The target is a LysR family transcriptional regulator from the Terrabacteria group.

Target sequence: MAPDLRAIPRRELVTLLAYAEAGSHKAAAHRLGISESACRQRISQLMRRVGSRNAAQAVWRLRQHLEAEPQLV

Starting nanobody, numbered sequentially along the chain: QVQLVESGGGSVQAGGSLRLSCAASGQTDDIYIMGWFRQAPGKEREGVAALYTLFGITYYADSVKGRFTVSLDNAKNTVYLQMNSLKPEDTALYYCAAALVLDRRVLNPSVYDYWGQGTQVTVSA

Here is the predicted structure of the unmutated complex.
């Protein structure tokens, strides 16, 4: 399933990437200055958009989609 | 609102190198893609290189692959284009561009919302 990249809110993307870098929801939330529940909610929403069952799969699918050959038109 | 200022253009002999800089200011947190484009006289503007700012993923036009490198310095909000092994056909006005939306068409100028004024690169035989 190809995600609609233009529909992804920035806060969801930044939160997922902070989670991937920090290794936990607690650490990611601390870095972003948000609650742990807000962090989990943002990641859950992004997982729904990309059709993944967990955060690791969401990161993988987004990177694979972006790393595919760009459309020139 | 984003402002882009290019620098580093100039004249060089074939085989030489130049490094272009693009300093971004304003609401730079909203930038998802930084791109470099070029336009030679009598030709259409073409995509050269692009970078997804949050992912660090880069793309290059086939004509520059292996010779040009795009990179980002987050601390300075500055994108660079290192151009090595320059050829006369690289002669063009080079533009920096920024997109506020994530899109896979990174070498398509219509994706980009803000543009610099351009910096001239001239490569002599």
């Amino acid at each position: 399933m190809a995600p609609d990249l233009r529909a992804i809110p920035r806060r969801e993307l930044v939160t997922l990437l902070a989670y991937a870098e920090a290794g936990s929801h607690k650490a990611a939330a601390h870095r972003l200055g948000i609650s742990e529940s807000a962090c989990r909610q943002r990641i859950s929403q992004l997982m729904r958009r990309v059709g993944s069952r967990n955060a690791a799969q969401a990161v993988w699918r987004l990177r694979q989609h972006l790393e595919a050959e760009p459309q020139l038109v | 609102q984003v402002q882009l200022v290019e620098s580093g253009g100039g004249s060089v002999q074939a085989g030489g190198s130049l490094r272009l800089s693009c300093a971004a200011s304003g609401q730079t947190d909203d930038i998802y893609i930084m791109g470099w484009f070029r336009q030679a006289p009598g030709k259409e503007r073409e995509g050269v290189a692009a970078l997804y700012t949050l992912f660090g993923i880069t793309y290059y036009a086939d004509s520059v692959k292996g010779r040009f490198t795009v990179s980002l310095d987050n601390a300075k909000n500055t994108v660079y284009l290192q151009m090595n092994s320059l050829k006369p056909e690289d002669t063009a006005l080079y533009y920096c561009a920024a997109a506020l939306v994530l899109d896979r068409r990174v070498l398509n100028p219509s994706v980009y919302d803000y543009w610099g004024q351009g910096t001239q690169v001239t490569v002599s035989a």

All structures and changes in binding described here come from computation rather than laboratory measurement.

The first variant combines V101Q and N108L in the nanobody's CDR3, and computed binding is essentially unchanged. Q101 rests against target R6, which the valine only grazed. L108 lacks the asparagine's hydrogen bond to the backbone of target L72, and binder L102 loses contact with target L66. These changes may offset each other or simply matter little. The starting design remains the reference, the best design so far, on which each new variant is built.

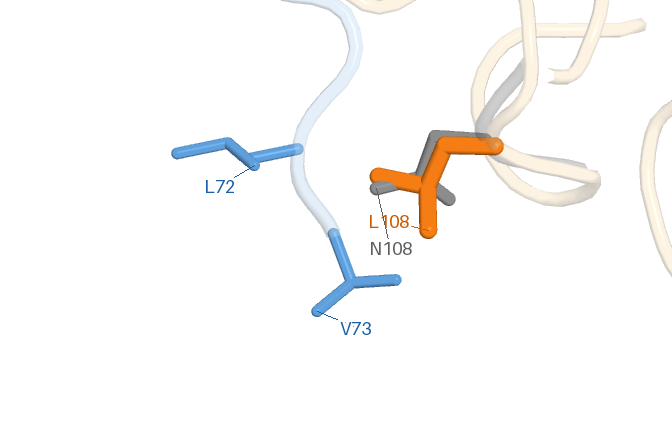
N108L near target L72 and V73, with the old side chain in gray, the new one in orange and target residues in blue. Throughout, dashed lines are the polar contacts of just the one model drawn; the text goes by what most predictions agree on, which may be fewer bonds.

V101L and L102Y, both in CDR3, are predicted to impair binding. In the reference, binder V101 brushes target R6, while L102 lies against target L5 and L66. The variant has no reliable pose, so its contacts cannot be read, but a large, polar-tipped tyrosine may fit poorly between those leucines.

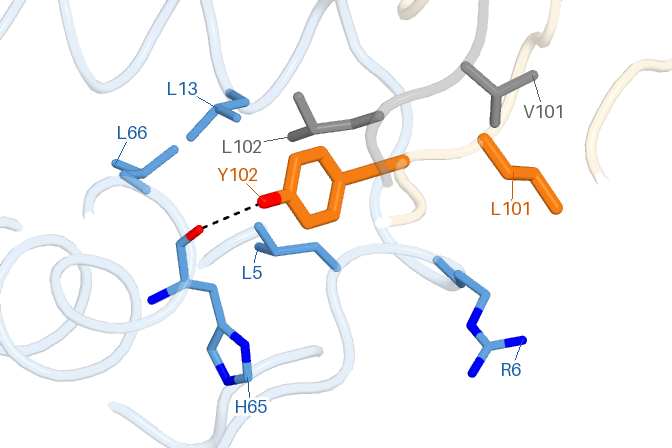
L102Y and V101L with target L5, R6, L13, H65 and L66.

Pairing D29F in CDR1 with N108D in CDR3 leaves computed binding about level. Binder position 29 bonds to target R10 through its backbone, which phenylalanine can do as well as aspartate. D108 trades the hydrogen bond to target L72 for contact with target V73. Neither mutation is kept.

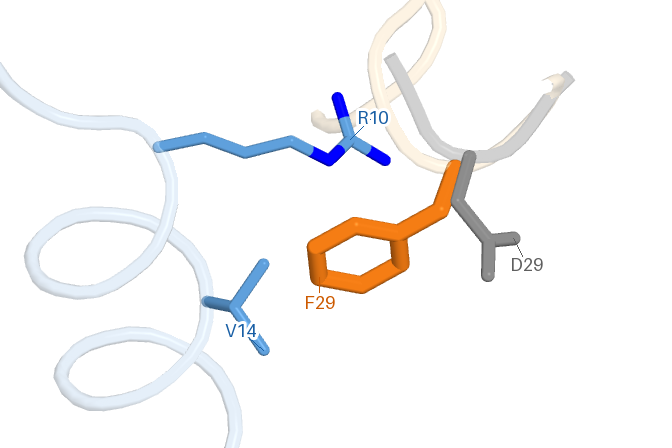
D29F beside target R10 and V14.

With D30T in CDR1 and Y59T in CDR2, computed binding goes up. Each threonine does much what its predecessor did: T30 grazes target R10 and T59 sits against target P70. Elsewhere, binder I31 gains a backbone hydrogen bond to target R10, and binder V106 leaves target P70. CDR1 may be better seated, though neither mutation can be credited alone. This variant becomes the reference.

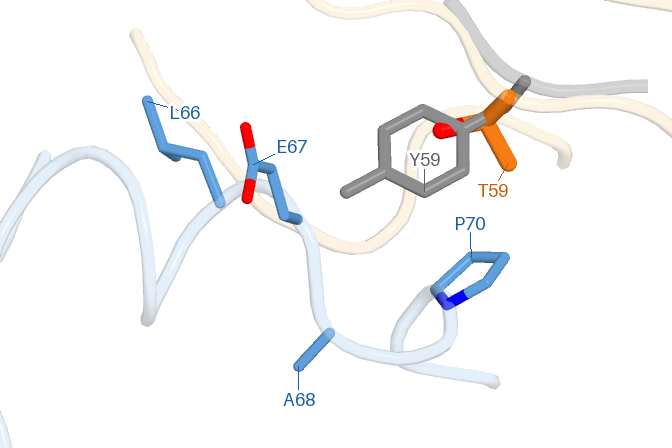
Y59T with target L66, E67, A68 and P70.

Y32K, L54R and R104Y, one in each CDR, are predicted to impair binding severely. No dependable pose emerges. In the reference, binder Y32 and L54 cover the target's patch around R10 and L13, while binder R104 hydrogen-bonds to the backbone of target H65, E69 and Q71. Placing positive charges beside target R10 while removing that arginine anchor plausibly disrupts both regions.

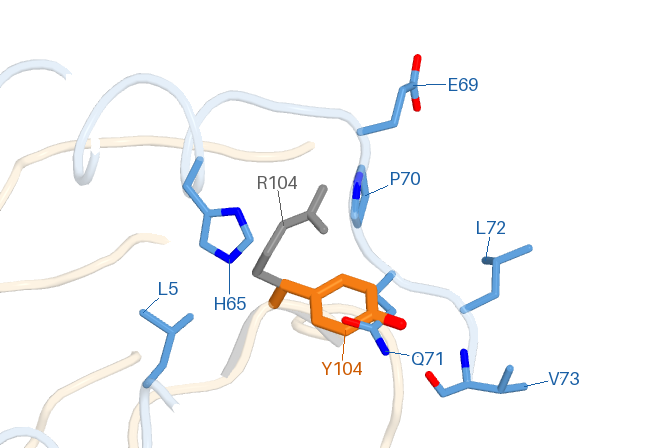
R104Y, overlaid on the earlier design's pose, with target L5, H65 and E69 through V73.

Computed binding also drops sharply with I57T in CDR2 plus L102D and R105G in CDR3. The model cannot place this variant with confidence. Binder I57 lay against target R63, L66 and E67, L102 against target L5 and L66, and R105 against target Q71 and V73. All the replacements are smaller or more polar, which probably removes too much nonpolar contact.

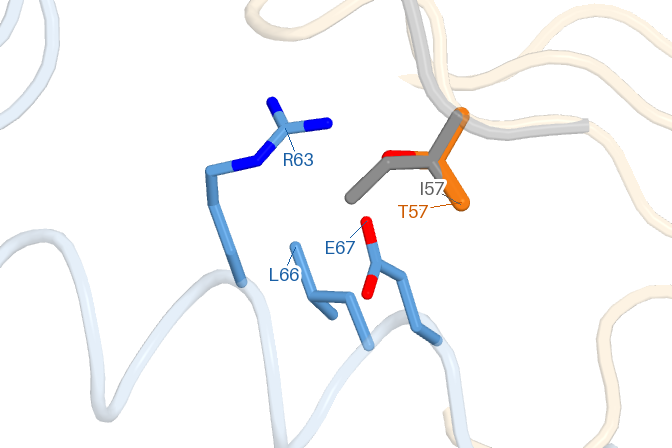
I57T, overlaid on the earlier design's pose, with target R63, L66 and E67.

The next variant adds T28I in CDR1 and restores the starting residues through T30D and T59Y; computed binding goes down. Binder position 28 makes no lasting contact either way. Y59 forms hydrogen bonds to the backbone of target L66, E67 and A68, but binder I31 loses its bond to target R10, D103 its salt bridge to target R6, and R104 its contact with target L5. New bonds at one site need not repay losses elsewhere.

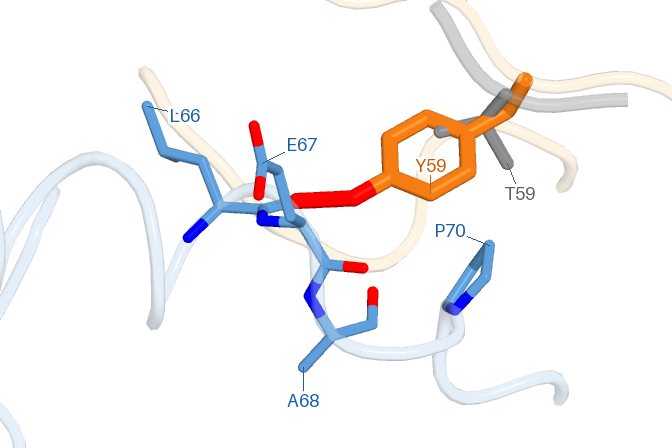
T59Y with target L66, E67, A68 and P70.

T30G in CDR1 with R104P in CDR3 is predicted to impair binding greatly. G30 skims target R10 just as threonine did. P104 still touches target L5 but loses the hydrogen bonds to target H65, E69 and Q71, and binder R105 slips off target V73. Proline has neither a donor side chain nor a backbone NH, making it the likelier cause. A new bond from binder Y52 to the backbone of target L66 does not compensate.

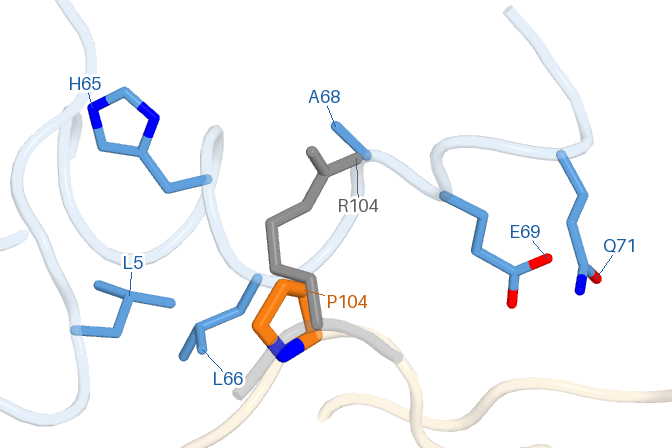
R104P with target L5, H65, E69 and Q71.

Combining L54E in CDR2 with L102I in CDR3 sends computed binding steeply down. Both binder leucines occupied largely nonpolar sites, and the variant finds no convincing pose. Glutamate would bring a charge against target L13 and V14, while isoleucine branches closer to the backbone and may sit badly between target L5 and L66. Either could be responsible.

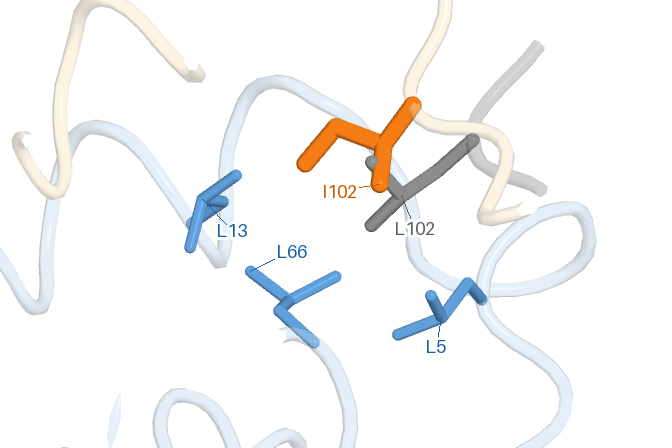
L102I with target L5, L13 and L66.

T59Y together with R104T is predicted to impair binding. Y59 again bonds to the backbone of target L66 through A68 and lies broadly along that stretch. The short T104, however, only brushes target L5, H65, P70 and Q71, forming none of the arginine's hydrogen bonds. That loss could explain the result, although Y59 also appeared in an earlier unfavorable variant.

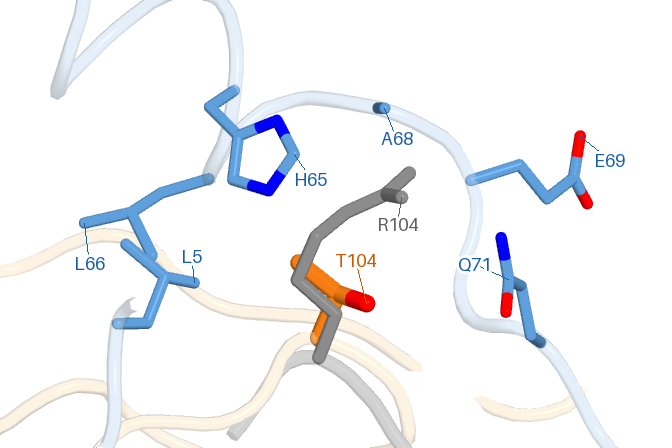
R104T with target L5, H65, E69 and Q71.

For L102F and N108Y in CDR3, computed binding falls a long way. There is no trustworthy pose to inspect. Binder N108 hardly touches target L72 in the reference, so suspicion falls mainly on the aromatic ring replacing L102 against target L5 and L66.

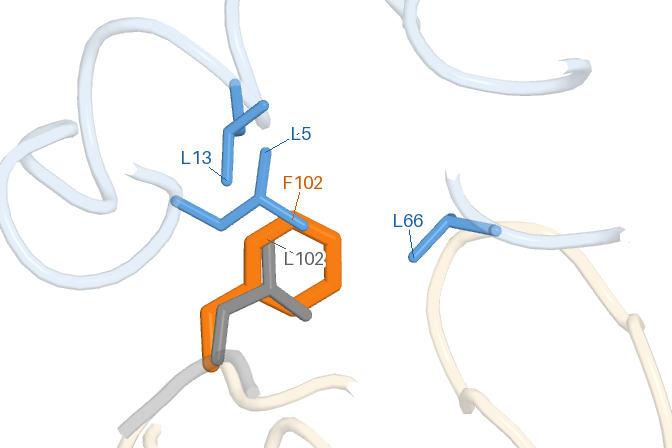
L102F with target L5, L13 and L66.

L54M, L102F and D103W together are predicted to impair binding heavily. The pose is again uncertain. Methionine keeps binder position 54 nonpolar but changes its shape against target L13 and V14, while tryptophan cannot reproduce the salt bridge from binder D103 to target R6. Their effects cannot be separated from that of F102.

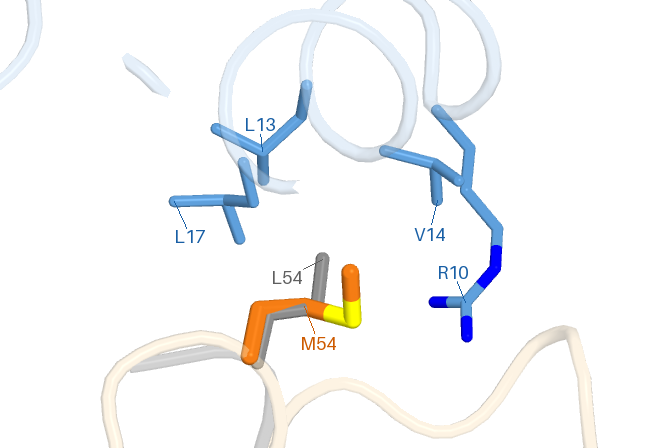
L54M with target R10, L13, V14 and L17.

With L54R and R105G, computed binding goes far down. The nanobody shifts, and R54 leaves target R10, L13 and V14 for target L17. Binder D29 and I31 lose their bonds to target R10, though binder L100 gains one. G105 removes a positive charge near target R6 but gives up the packing against target Q71 and V73. The shift suggests that the leucine's site does not readily accept arginine.

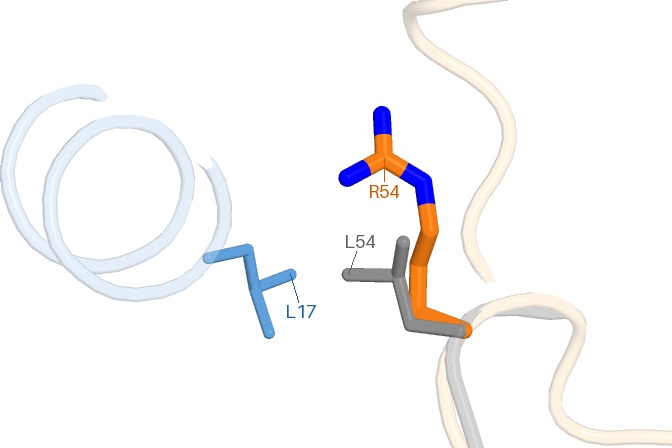
L54R near target L17, with the old binder overlaid on the new pose.

V101M and L107S in CDR3 are predicted to impair binding. M101 contacts target R6 as valine did. S107, replacing a leucine that grazed target P70, bonds to the backbone of target Q71 and touches target L72. Meanwhile binder R104 and R105 lose their hold on target Q71, and binder I31 loses its bond to target R10. The serine's new bond may come at the expense of existing interactions.

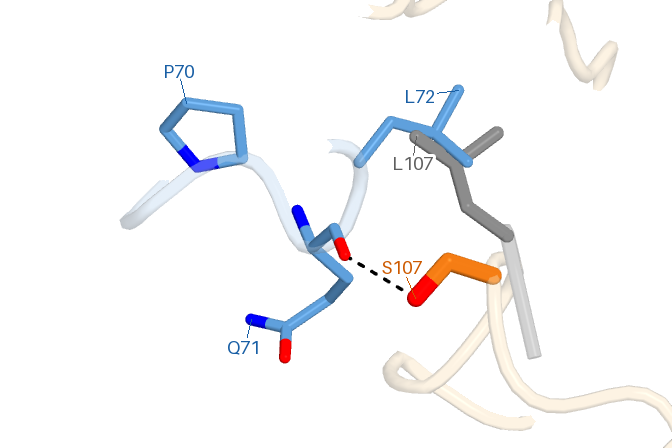
L107S with target P70, Q71 and L72.

L102D alone lowers computed binding drastically. No reliable pose remains. Burying a carboxylate against target L5 and L66 would strip it of water without offering a partner, a likely reason for the result. This mutation by itself could account for the earlier decline with I57T and R105G.

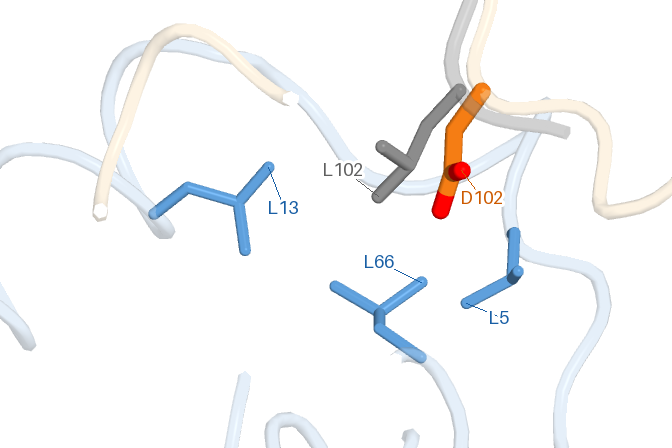
L102D, overlaid on the earlier design's pose, with target L5, L13 and L66.

D29E, Y32Q and L54W are predicted to impair binding strongly. E29 and Q32 both lose touch with target R10, as does binder I31. W54 lies at a different site, against target L17, A20, E21 and V59, with a hydrogen bond to E21, while binder F55 leaves target L17. The large indole may pull the nanobody out of register.

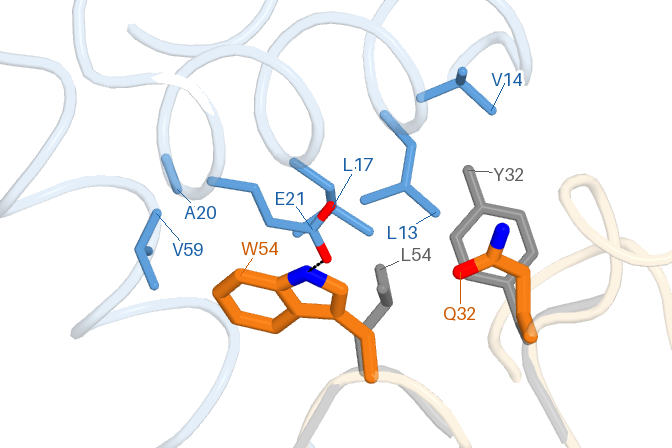
L54W and Y32Q with target L13, V14, L17, A20, E21 and V59, the old binder overlaid on the new pose.

When L102F is tested on its own, computed binding goes down markedly. The ring keeps contact with target L5 and L66 and also reaches target L13. Yet binder D103 loses its salt bridge to target R6, R104 its backbone bond to target Q71, and R105 its contact with target V73. The extra bulk seems to displace the neighboring CDR3 residues, so hydrophobicity alone is not enough here.

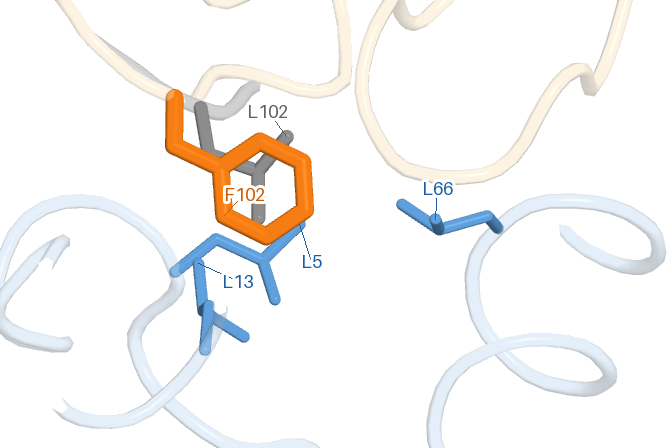
L102F with target L5, L13 and L66.

T53V in CDR2 is predicted to improve binding. Neither threonine nor valine makes steady contact with the target, so the contacts do not explain the gain. Swapping a hydroxyl for a methyl group might steady the loop carrying binder L54 and F55. V53 joins the reference.

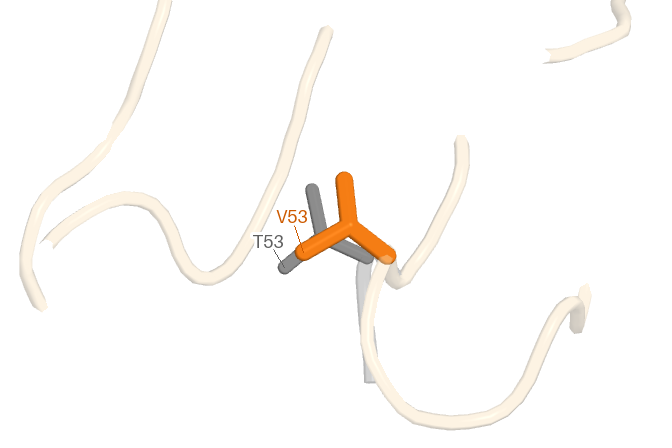
T53V, with no target residue near enough to be drawn.

With I31T and Y32F in CDR1 and N108S in CDR3, computed binding goes up. T31 keeps the backbone bond to target R10. F32 loses the tyrosine's hydrogen bond but still lies against target R10 and L13, suggesting that the ring matters more than the hydroxyl. S108 makes no lasting contact. Elsewhere, binder F55 gains packing against target R63, binder L102 forms a backbone bond with target R6, and binder D103 settles against that arginine. The interface appears to close more snugly, and the mutations are kept as a group.

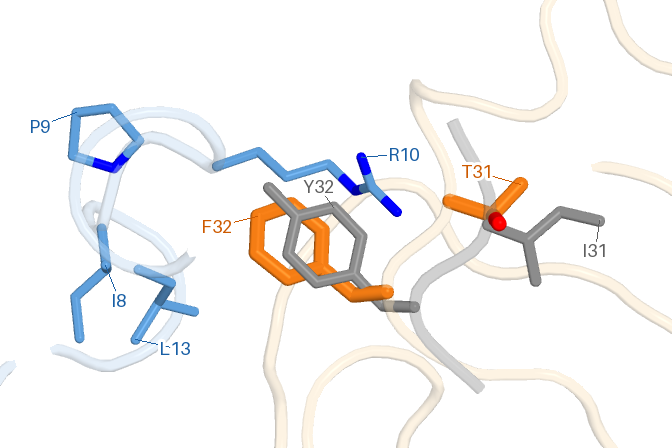
Y32F and I31T with target I8, P9, R10 and L13.

The best design overall carries D30T, I31T, Y32F, T53V, Y59T and N108S. It has a confidently modelled interface and is predicted to bind far better than the starting nanobody.

Final sequence: QVQLVESGGGSVQAGGSLRLSCAASGQTDTTFIMGWFRQAPGKEREGVAALYVLFGITTYADSVKGRFTVSLDNAKNTVYLQMNSLKPEDTALYYCAAALVLDRRVLSPSVYDYWGQGTQVTVSA

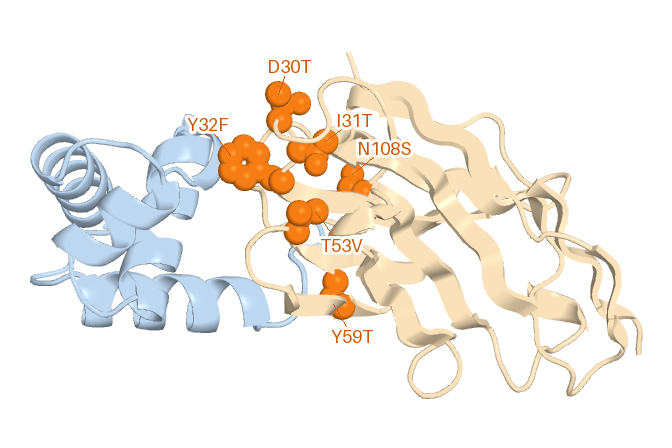
The whole final complex, with the target in pale blue, the binder in pale orange and side chains that differ from the start as orange spheres.

For this target, the predictions favor closely fitting nonpolar side chains against its helical residues L5, L13, V14, L17 and L66. The clearest requirement is leucine at binder position 102, where either aspartate or phenylalanine alone is very costly in the models. Leucine also appears best at binder position 54, although its replacements were only tested alongside other mutations. An aromatic ring at 32, together with Y52, F55 and I57, completes the binder's nonpolar surface.

Around that core, the predictions favor CDR1 backbone bonds to target R10, an acidic binder residue at 103 to pair with target R6, and arginine at 104 to bond with the backbone of target H65, E69 and Q71. The gains come from modest changes around these anchors, including valine at 53 and the paired threonines at 30 and 59, while position 108 tolerates several side chains. What to avoid is charge or extra bulk at binder positions 54 and 102, shortening R104, and new contacts that displace the interactions with target R6, R10 and Q71.